# Fitting a nanobody to a charged helical surface

How does a binder grip a surface rich in side chains that are comfortable in water? This site on bacterial fructose-6-phosphate aldolase 2 mixes glutamates with basic residues and a few hydrophobic ones. Covering it means replacing lost water with suitable polar partners while packing against the exposed carbon.

Target: MELIIDTAKLEEIEEAVKYLPIAGVTSNPSIVKAASPKDFFRHMRQVRRIIGDKRSLHIQVIALDAEGMVEEAHRILQEVDEKVYIKVPTTYEGVAAMKMLKREGIHVTATAVYDLMQAYMALAAKADYIAPYVNRIGNLGSDPNELIFQLRKMIDQDGYSTKILAASFKGVQQMRDALNEGAHALTAPVALYQQIFANPSIDKAVTDFNQDWYALYGQDKGICDL

Starting nanobody: QVQLVETGGGLVQPGGSLRLSCTASGFTFSEYRMYWVRQAPGKGLEWLSGIHGEDDEPSYARSVKGRFTISRDNAKNTLYLQMNSLQPDDTAVYFCVKSSGPIDGPGGYGYWGQGTQVTVSS

The predicted pose of the binder on its target:
Amino acid sequence: MELIIDTAKLEEIEEAVKYLPIAGVTSNPSIVKAASPKDFFRHMRQVRRIIGDKRSLHIQVIALDAEGMVEEAHRILQEVDEKVYIKVPTTYEGVAAMKMLKREGIHVTATAVYDLMQAYMALAAKADYIAPYVNRIGNLGSDPNELIFQLRKMIDQDGYSTKILAASFKGVQQMRDALNEGAHALTAPVALYQQIFANPSIDKAVTDFNQDWYALYGQDKGICDL
Amino acid sequence: QVQLVETGGGLVQPGGSLRLSCTASGFTFSEYRMYWVRQAPGKGLEWLSGIHGEDDEPSYARSVKGRFTISRDNAKNTLYLQMNSLQPDDTAVYFCVKSSGPIDGPGGYGYWGQGTQVTVSS
Repeated sequence: MELIIDTAKLEEIEEAVKYLPIAGVTSNPSIVKAASPKDFFRHMRQVRRIIGDKRSLHIQVIALDAEGMVEEAHRILQEVDEKVYIKVPTTYEGVAAMKMLKREGIHVTATAVYDLMQAYMALAAKADYIAPYVNRIGNLGSDPNELIFQLRKMIDQDGYSTKILAASFKGVQQMRDALNEGAHALTAPVALYQQIFANPSIDKAVTDFNQDWYALYGQDKGICDL
Repeated sequence: QVQLVETGGGLVQPGGSLRLSCTASGFTFSEYRMYWVRQAPGKGLEWLSGIHGEDDEPSYARSVKGRFTISRDNAKNTLYLQMNSLQPDDTAVYFCVKSSGPIDGPGGYGYWGQGTQVTVSS
């Protein structure tokens, strides 16, 4: 199970590496805009330096046609590193690009996935990750959890090595449900990971336990003070 | 030790042709993907073409598709780029590149030749 963060802000990435068990970083044009880097490639090399070589870095292409996507993928690999997962929108042109990139052994994350047959096209193209847009699918009145369940069933049934990277979250419940329906990975803003620990009952339980300890051994006495 | 030596660059008039060669040594040439990449003065790197092993279904950047042809001769450990209909915008240093992993493994940019200069000028 892989936990990934969806940000391009270096300070958020540094914090997540320090505190959270993250497996990688994803970005897209909107996330890059939010970080507002002056030099895109230098910024992405800084992201790679912070996360190291064992965590995945997913960078989205901008071109609208398959050949342009392939050209951009090569430029990203040249300027950032060869381990980058190239995020390709799952459009008609995008599936053609996935086929071309996978023929070259380039890592591919199929993104902008709203529909099960769309996901099956990315699966047949041998994408390494397929990223359903959970919250956006739900906003359209479709069931993202059913999509994830059926996609996972096809992956397991036919022995694909492709992983489901669930994306587009607005709450921790959506993240939980995606994992329970069979997603191999999810990507979310750092703030949603922090929200997992924001339940006041957690802090109250810890405080209450410590008050019982201080009543026994003295105020502010820890174990190392005994 | 991996070596890639590009030859065949030079000065050519617009509309002319050149054939670049890249002689490889120090690895099993037939087991690796090969690329041509160029860098024009003051510009970033531009991937032009890639070729796999035996299947010979090459890929091309839009800027060169229909004008350039990549090929390989595995018996001679040599990669080629036939460049036709050259224009001043094709002026660049042209690099031969070996993939980092073998054809059945991960792709990526492994070892680069020193490059050969192509200048298209009237």

Every structure and binding change here comes from a computer model's assessment of the interface, not from measurement. Numbering is sequential along each chain, not by antibody convention.

Initially, the binder's framework meets the target helix bearing Glu71, His74 and Gln78, as does Tyr109 of the CDR3 loop. CDR1 and CDR2 reach target Arg103 and Glu104. Each mutant is built from, and compared with, the best design so far, called the template.

## Mutant 1

Here is the prediction for asparagine in place of Asp55, valine in place of Pro106 and phenylalanine in place of Tyr109: binding is sharply down. No reliable pose emerges. Asp55's charge pairs with target Arg103, and Tyr109 hydrogen-bonds to target His74 and Gln78, so losing either the charge or the hydroxyl could matter.

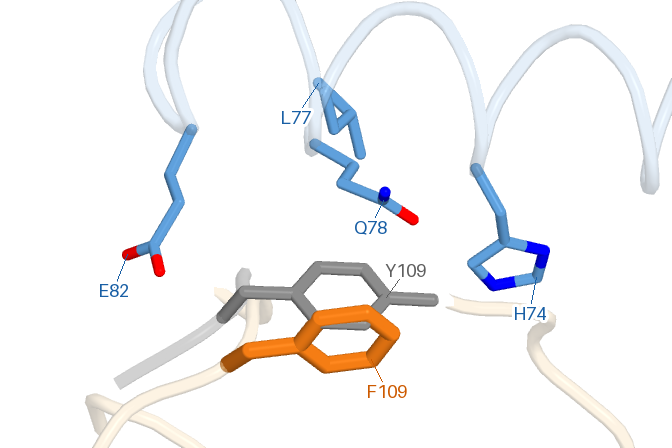
Phenylalanine (orange) in place of Tyr109 (gray), with target His74, Leu77 and Gln78 (blue). These views use one predicted model apiece and draw its polar contacts as dashes; the text follows the consensus of the predictions, so the two can differ.

## Mutant 2

Due to glycine in place of Arg33, tryptophan in place of Tyr35 and leucine in place of Pro106, the modelled interaction is badly undermined. The binder's placement becomes uncertain. Glycine cannot reproduce Arg33's hydrogen bonds to the target backbone at Arg103 and Glu104, and tryptophan may crowd target His74, where Tyr35 rests.

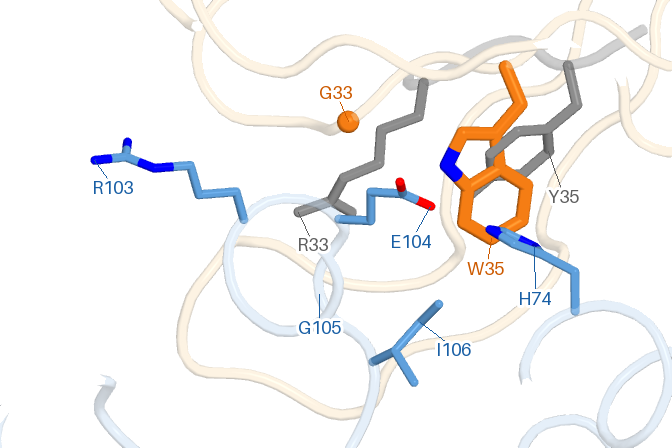
Tryptophan in place of Tyr35 and glycine in place of Arg33, with target His74, Arg103 and Glu104.

## Mutant 3

With arginine in place of Tyr35, glutamate in place of Asp55 and leucine in place of Tyr109, the binder is expected to bind far less avidly. Both tyrosine rings against target His74 disappear, a plausible cause, though there is no dependable pose to inspect.

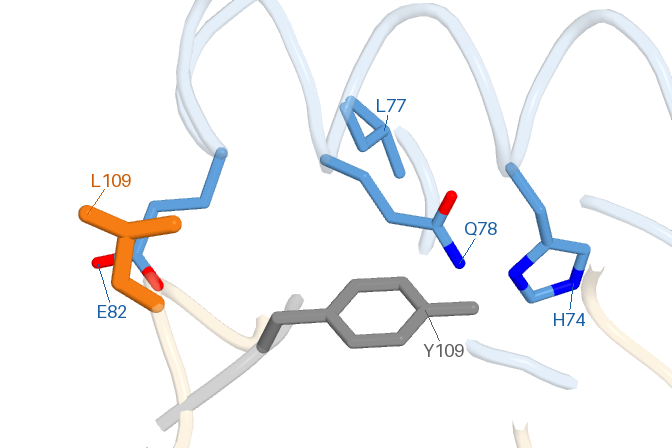
Leucine in place of Tyr109, overlaid on the template's pose, with target His74, Leu77 and Gln78.

## Mutant 4

On this prediction, phenylalanine in place of His52, arginine in place of Ser59 and serine in place of Gly107 would make binding stronger. In CDR2, Phe52 keeps the contact with target Glu104, and Arg59 reaches target Met100 despite the nearby positive charge of target Arg103. Ser107 preserves a backbone hydrogen bond to target Gly105.

Elsewhere, binder Asp56, Pro106 and Trp112 gain contacts with target Arg103, His107 and Gln78, respectively. Broader packing may explain the gain, but no single mutation can be credited. This becomes the template.

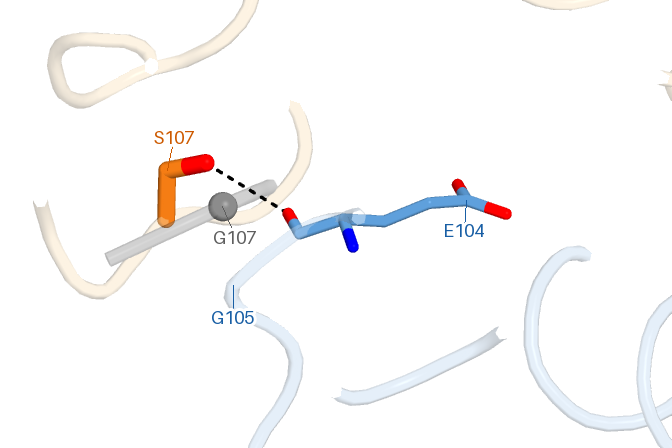
Serine in place of Gly107, with target Glu104 and Gly105.

## Mutant 5

For methionine in place of Arg33, tyrosine in place of Ser107 and tryptophan in place of Tyr109, the computed call is that binding is steeply down. The model cannot place the binder with confidence. Methionine lacks arginine's hydrogen-bond donors, and two larger side chains may overfill the space around CDR3.

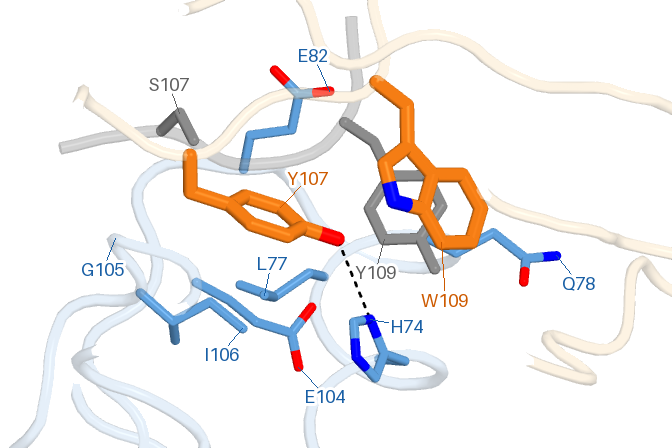
Tyrosine in place of Ser107 and tryptophan in place of Tyr109, with target His74, Gln78 and Gly105.

## Mutant 6

Due to proline in place of Glu54, glycine in place of Asp56 and serine in place of Arg59, the predicted interaction is undermined. Position 54 makes no lasting contact either way. Ser59 hydrogen-bonds to target Glu104, apparently too little to offset losing Asp56's salt bridge to target Arg103 and Arg59's packing against target Met100.

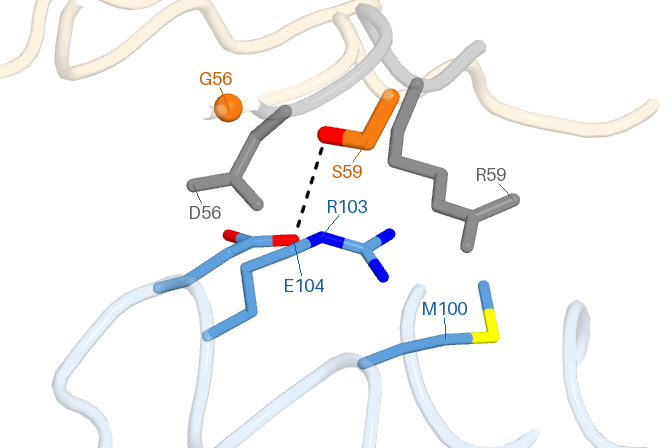
Serine in place of Arg59 and glycine in place of Asp56, with target Met100, Arg103 and Glu104.

## Mutant 7

With tyrosine in place of Pro106, valine in place of Ser107 and glutamine in place of Tyr109, the modelled binder holds on far less avidly. Its pose is unresolved. CDR3 gives up a rigid proline against target His107 and an aromatic ring against the helix, probably sacrificing both shape and packing.

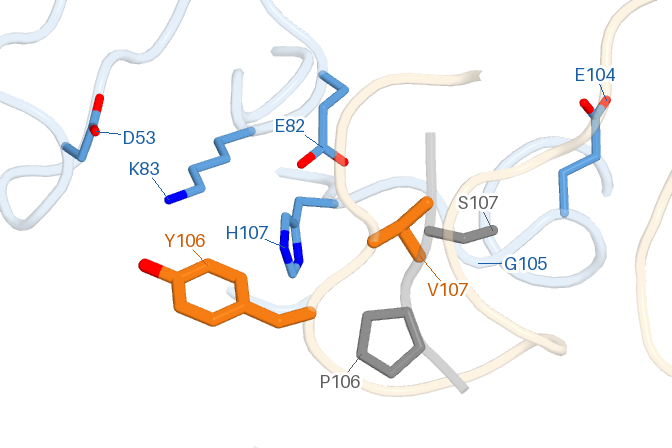
Tyrosine in place of Pro106 and valine in place of Ser107, overlaid on the template's pose, with target Glu82, Gly105 and His107.

## Mutant 8

On this prediction, alanine in place of Pro58, serine in place of Arg59 and glycine in place of Ser107 would leave binding about the same. Position 59 trades packing against target Met100 for a hydrogen bond to target Glu104, and Gly107 keeps the backbone bond. Target Arg103 switches from binder Asp56 to Glu57 and gains contact with binder Phe52, perhaps compensating. The template stays.

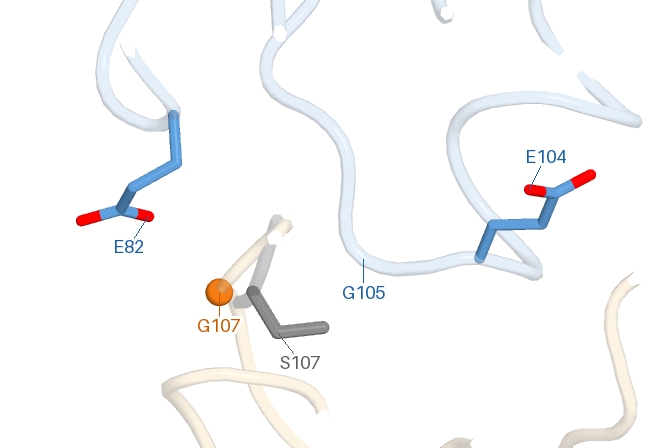
Glycine in place of Ser107, with target Glu82, Glu104 and Gly105.

## Mutant 9

Here is the call for leucine in place of Phe29: predicted binding is up. Neither side chain at this CDR1 position steadily touches the target, so contacts do not explain the gain. Leu29 joins the template.

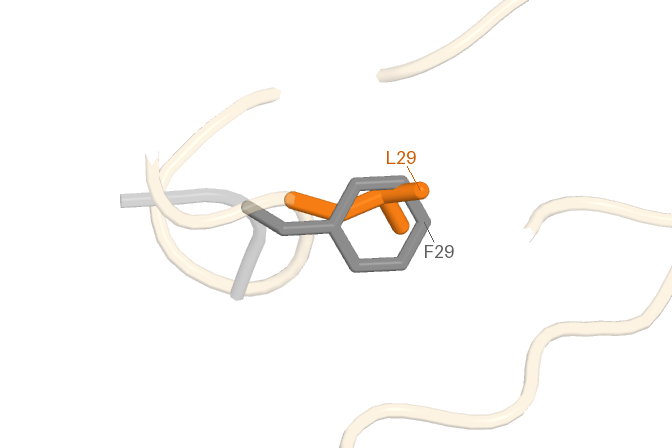
Leucine in place of Phe29, with no target residue close enough to draw.

## Mutant 10

Due to leucine in place of Ile103, arginine in place of binder Gly105 and alanine in place of Gly108, the computed interaction is severely undermined. Ala108 settles against target Glu82, while the other two make no stable contact. Binder Arg33 and Tyr35 each lose a hydrogen bond, and Ala61 leaves target Glu71, suggesting that these CDR3 changes shift the wider interface.

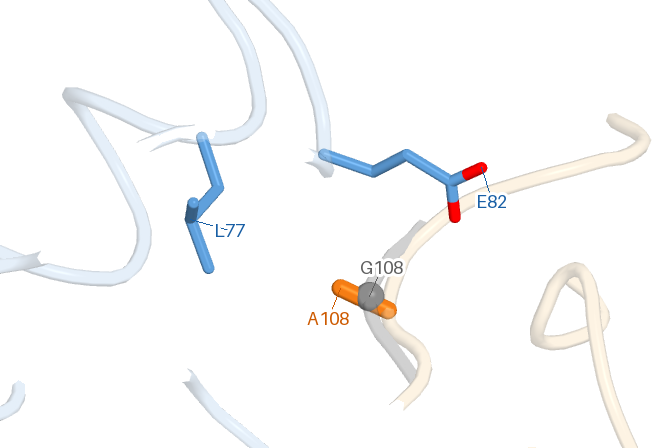
Alanine in place of Gly108, with target Leu77 and Glu82.

## Mutant 11

With glycine in place of Asp56, leucine in place of Ile103 and alanine in place of Gly108, the binder is predicted to bind much less avidly. No trustworthy pose results. The original residues have little contact with the target in this template, leaving the loss unexplained, although Leu103 is a suspect shared with mutant 10.

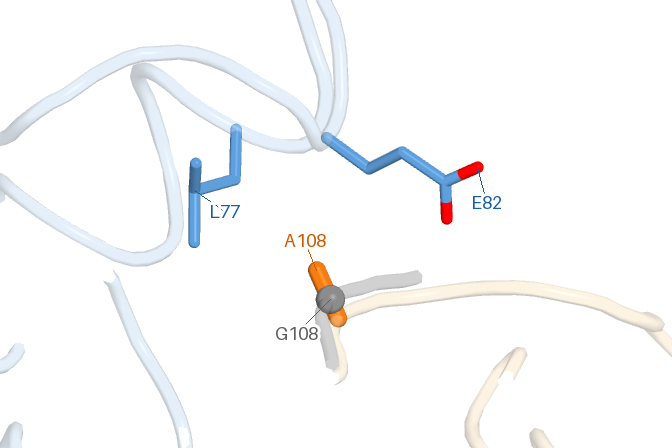
Alanine in place of Gly108, beside target Leu77 and Glu82.

## Mutant 12

On this prediction, serine in place of Arg59, glutamate in place of binder Gly105 and glycine in place of Ser107 would make binding far weaker. In the current template, Arg59 bonds to the backbone of target Met100 and forms a salt bridge with target Glu104; serine offers only a hydrogen bond to the latter. Binder Tyr109 also slips off target Leu77. Both reversions are tolerated in mutant 8, which points tentatively to the added glutamate near an acidic surface.

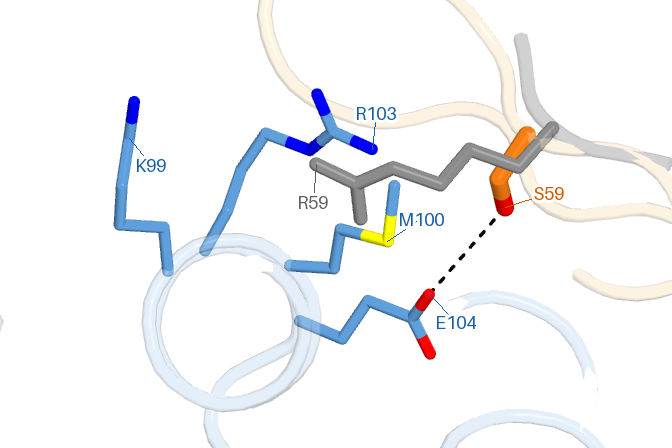
Serine in place of Arg59, with target Met100, Arg103 and Glu104.

## Mutant 13

For serine in place of Glu31, threonine in place of Pro58 and alanine in place of Gly108, the computed call is that binding is up. Ser31 and Thr58 make no persistent contact, while alanine's methyl group packs against target Leu77 and Glu82. Binder Phe52 and Glu57 engage target Arg103, although Arg33 and Tyr35 each lose a hydrogen bond.

Added packing may help, but Ala108 also appears in mutants 10 and 11, so any benefit seems to depend on its companions. All three mutations enter the template.

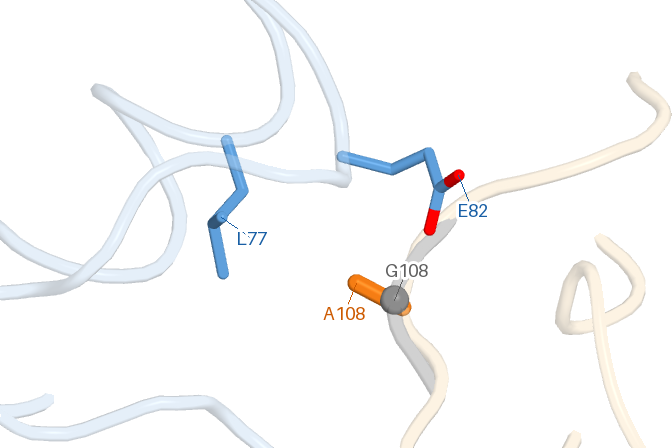
Alanine in place of Gly108, shown with target Leu77 and Glu82.

## Mutant 14

Due to tryptophan in place of Phe52, methionine in place of Arg59 and arginine in place of Tyr109, the modelled interaction is greatly undermined. No convincing pose remains. Methionine cannot form the salt bridge to target Glu104, and flexible arginine probably substitutes poorly for tyrosine's ring.

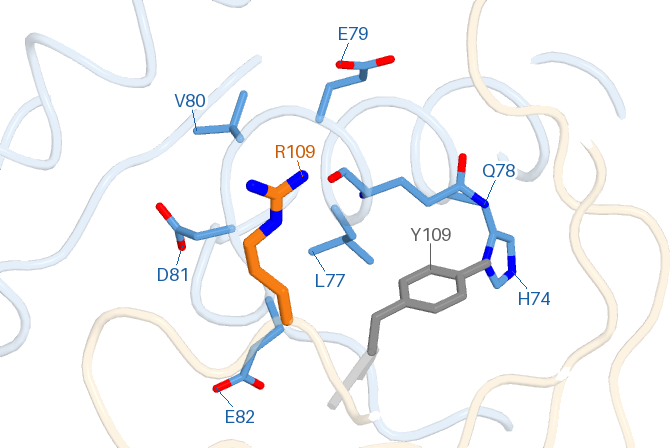
Arginine in place of Tyr109, overlaid on the template's pose, with target His74, Leu77 and Gln78.

## Mutant 15

With asparagine in place of Phe52, tyrosine in place of Glu57 and serine in place of Pro106, the binder is expected to bind far less avidly. Asn52 bonds to the backbone of target Arg103, and Tyr57 leans on that residue, whose salt bridge passes to binder Asp55. These contacts apparently cannot repay the lost packing against target Glu104 and His107, or the loss of Arg59's salt bridge and Ser107's backbone bond.

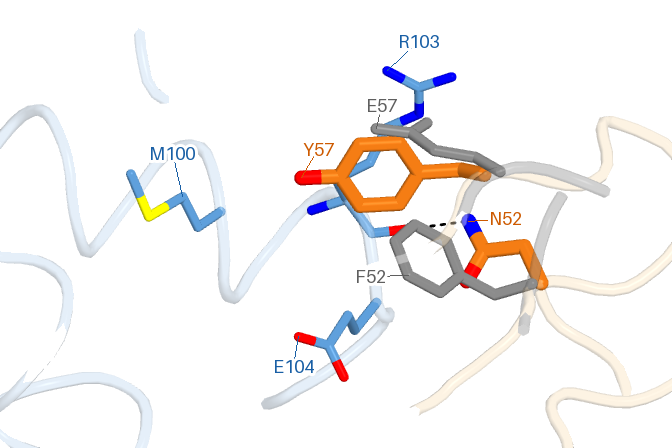
Asparagine in place of Phe52 and tyrosine in place of Glu57, with target Met100, Arg103 and Glu104.

## Mutant 16

On this prediction, asparagine in place of Arg33, tyrosine in place of Phe52 and histidine in place of Pro106 would make binding much weaker. The pose is uncertain. Asparagine may be too short to reach the backbone of target Glu104, and histidine may fit target His107 less well than proline does.

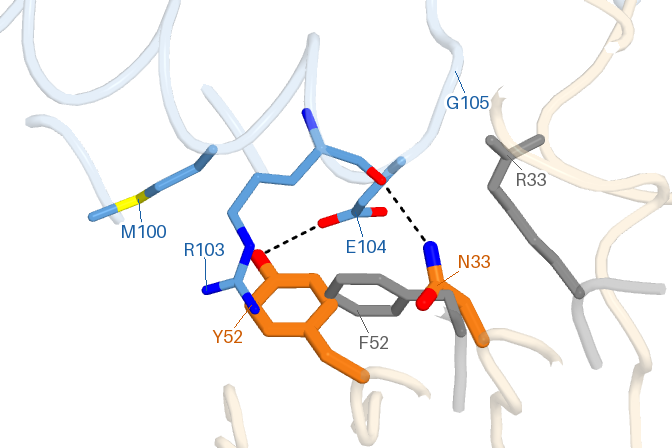
Tyrosine in place of Phe52 and asparagine in place of Arg33, with target Arg103, Glu104 and Gly105.

## What this target wants

Mutant 13 is the best design, carrying Leu29, Ser31, Phe52, Thr58, Arg59, Ser107 and Ala108. Its predicted binding is far better than the starting nanobody's, with moderate confidence in the interface.

Final nanobody: QVQLVETGGGLVQPGGSLRLSCTASGFTLSSYRMYWVRQAPGKGLEWLSGIFGEDDETRYARSVKGRFTISRDNAKNTLYLQMNSLQPDDTAVYFCVKSSGPIDGPSAYGYWGQGTQVTVSS

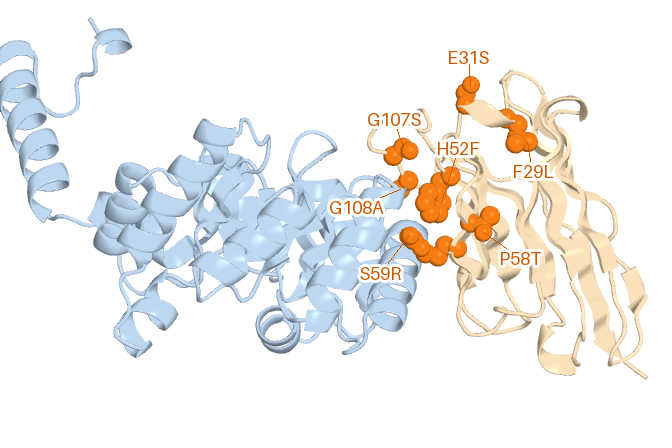
The final complex, with the target pale blue, the binder pale orange and mutated side chains as orange spheres.

The predictions favor aromatic packing along the target helix around His74, supplied by binder Tyr35, Trp47 and Tyr109, with a small Ala108 alongside. They also favor matched charges: binder Arg59 opposite target Glu104, and a CDR2 carboxylate opposite target Arg103, with binder Phe52 against both target residues. Framework Arg62 and Lys65 pair with target Asp65, Glu67 and Glu71, though no mutant tests them. At the target loop, binder Pro106 supplies packing, and serine or glycine at 107 supplies a backbone bond.

The predictions discourage replacing binder Arg33, Pro106 or Tyr109, altering its Ile103, or putting a charge at its Gly105. Every mutant doing so fares far worse, although each carries other mutations that may share the blame.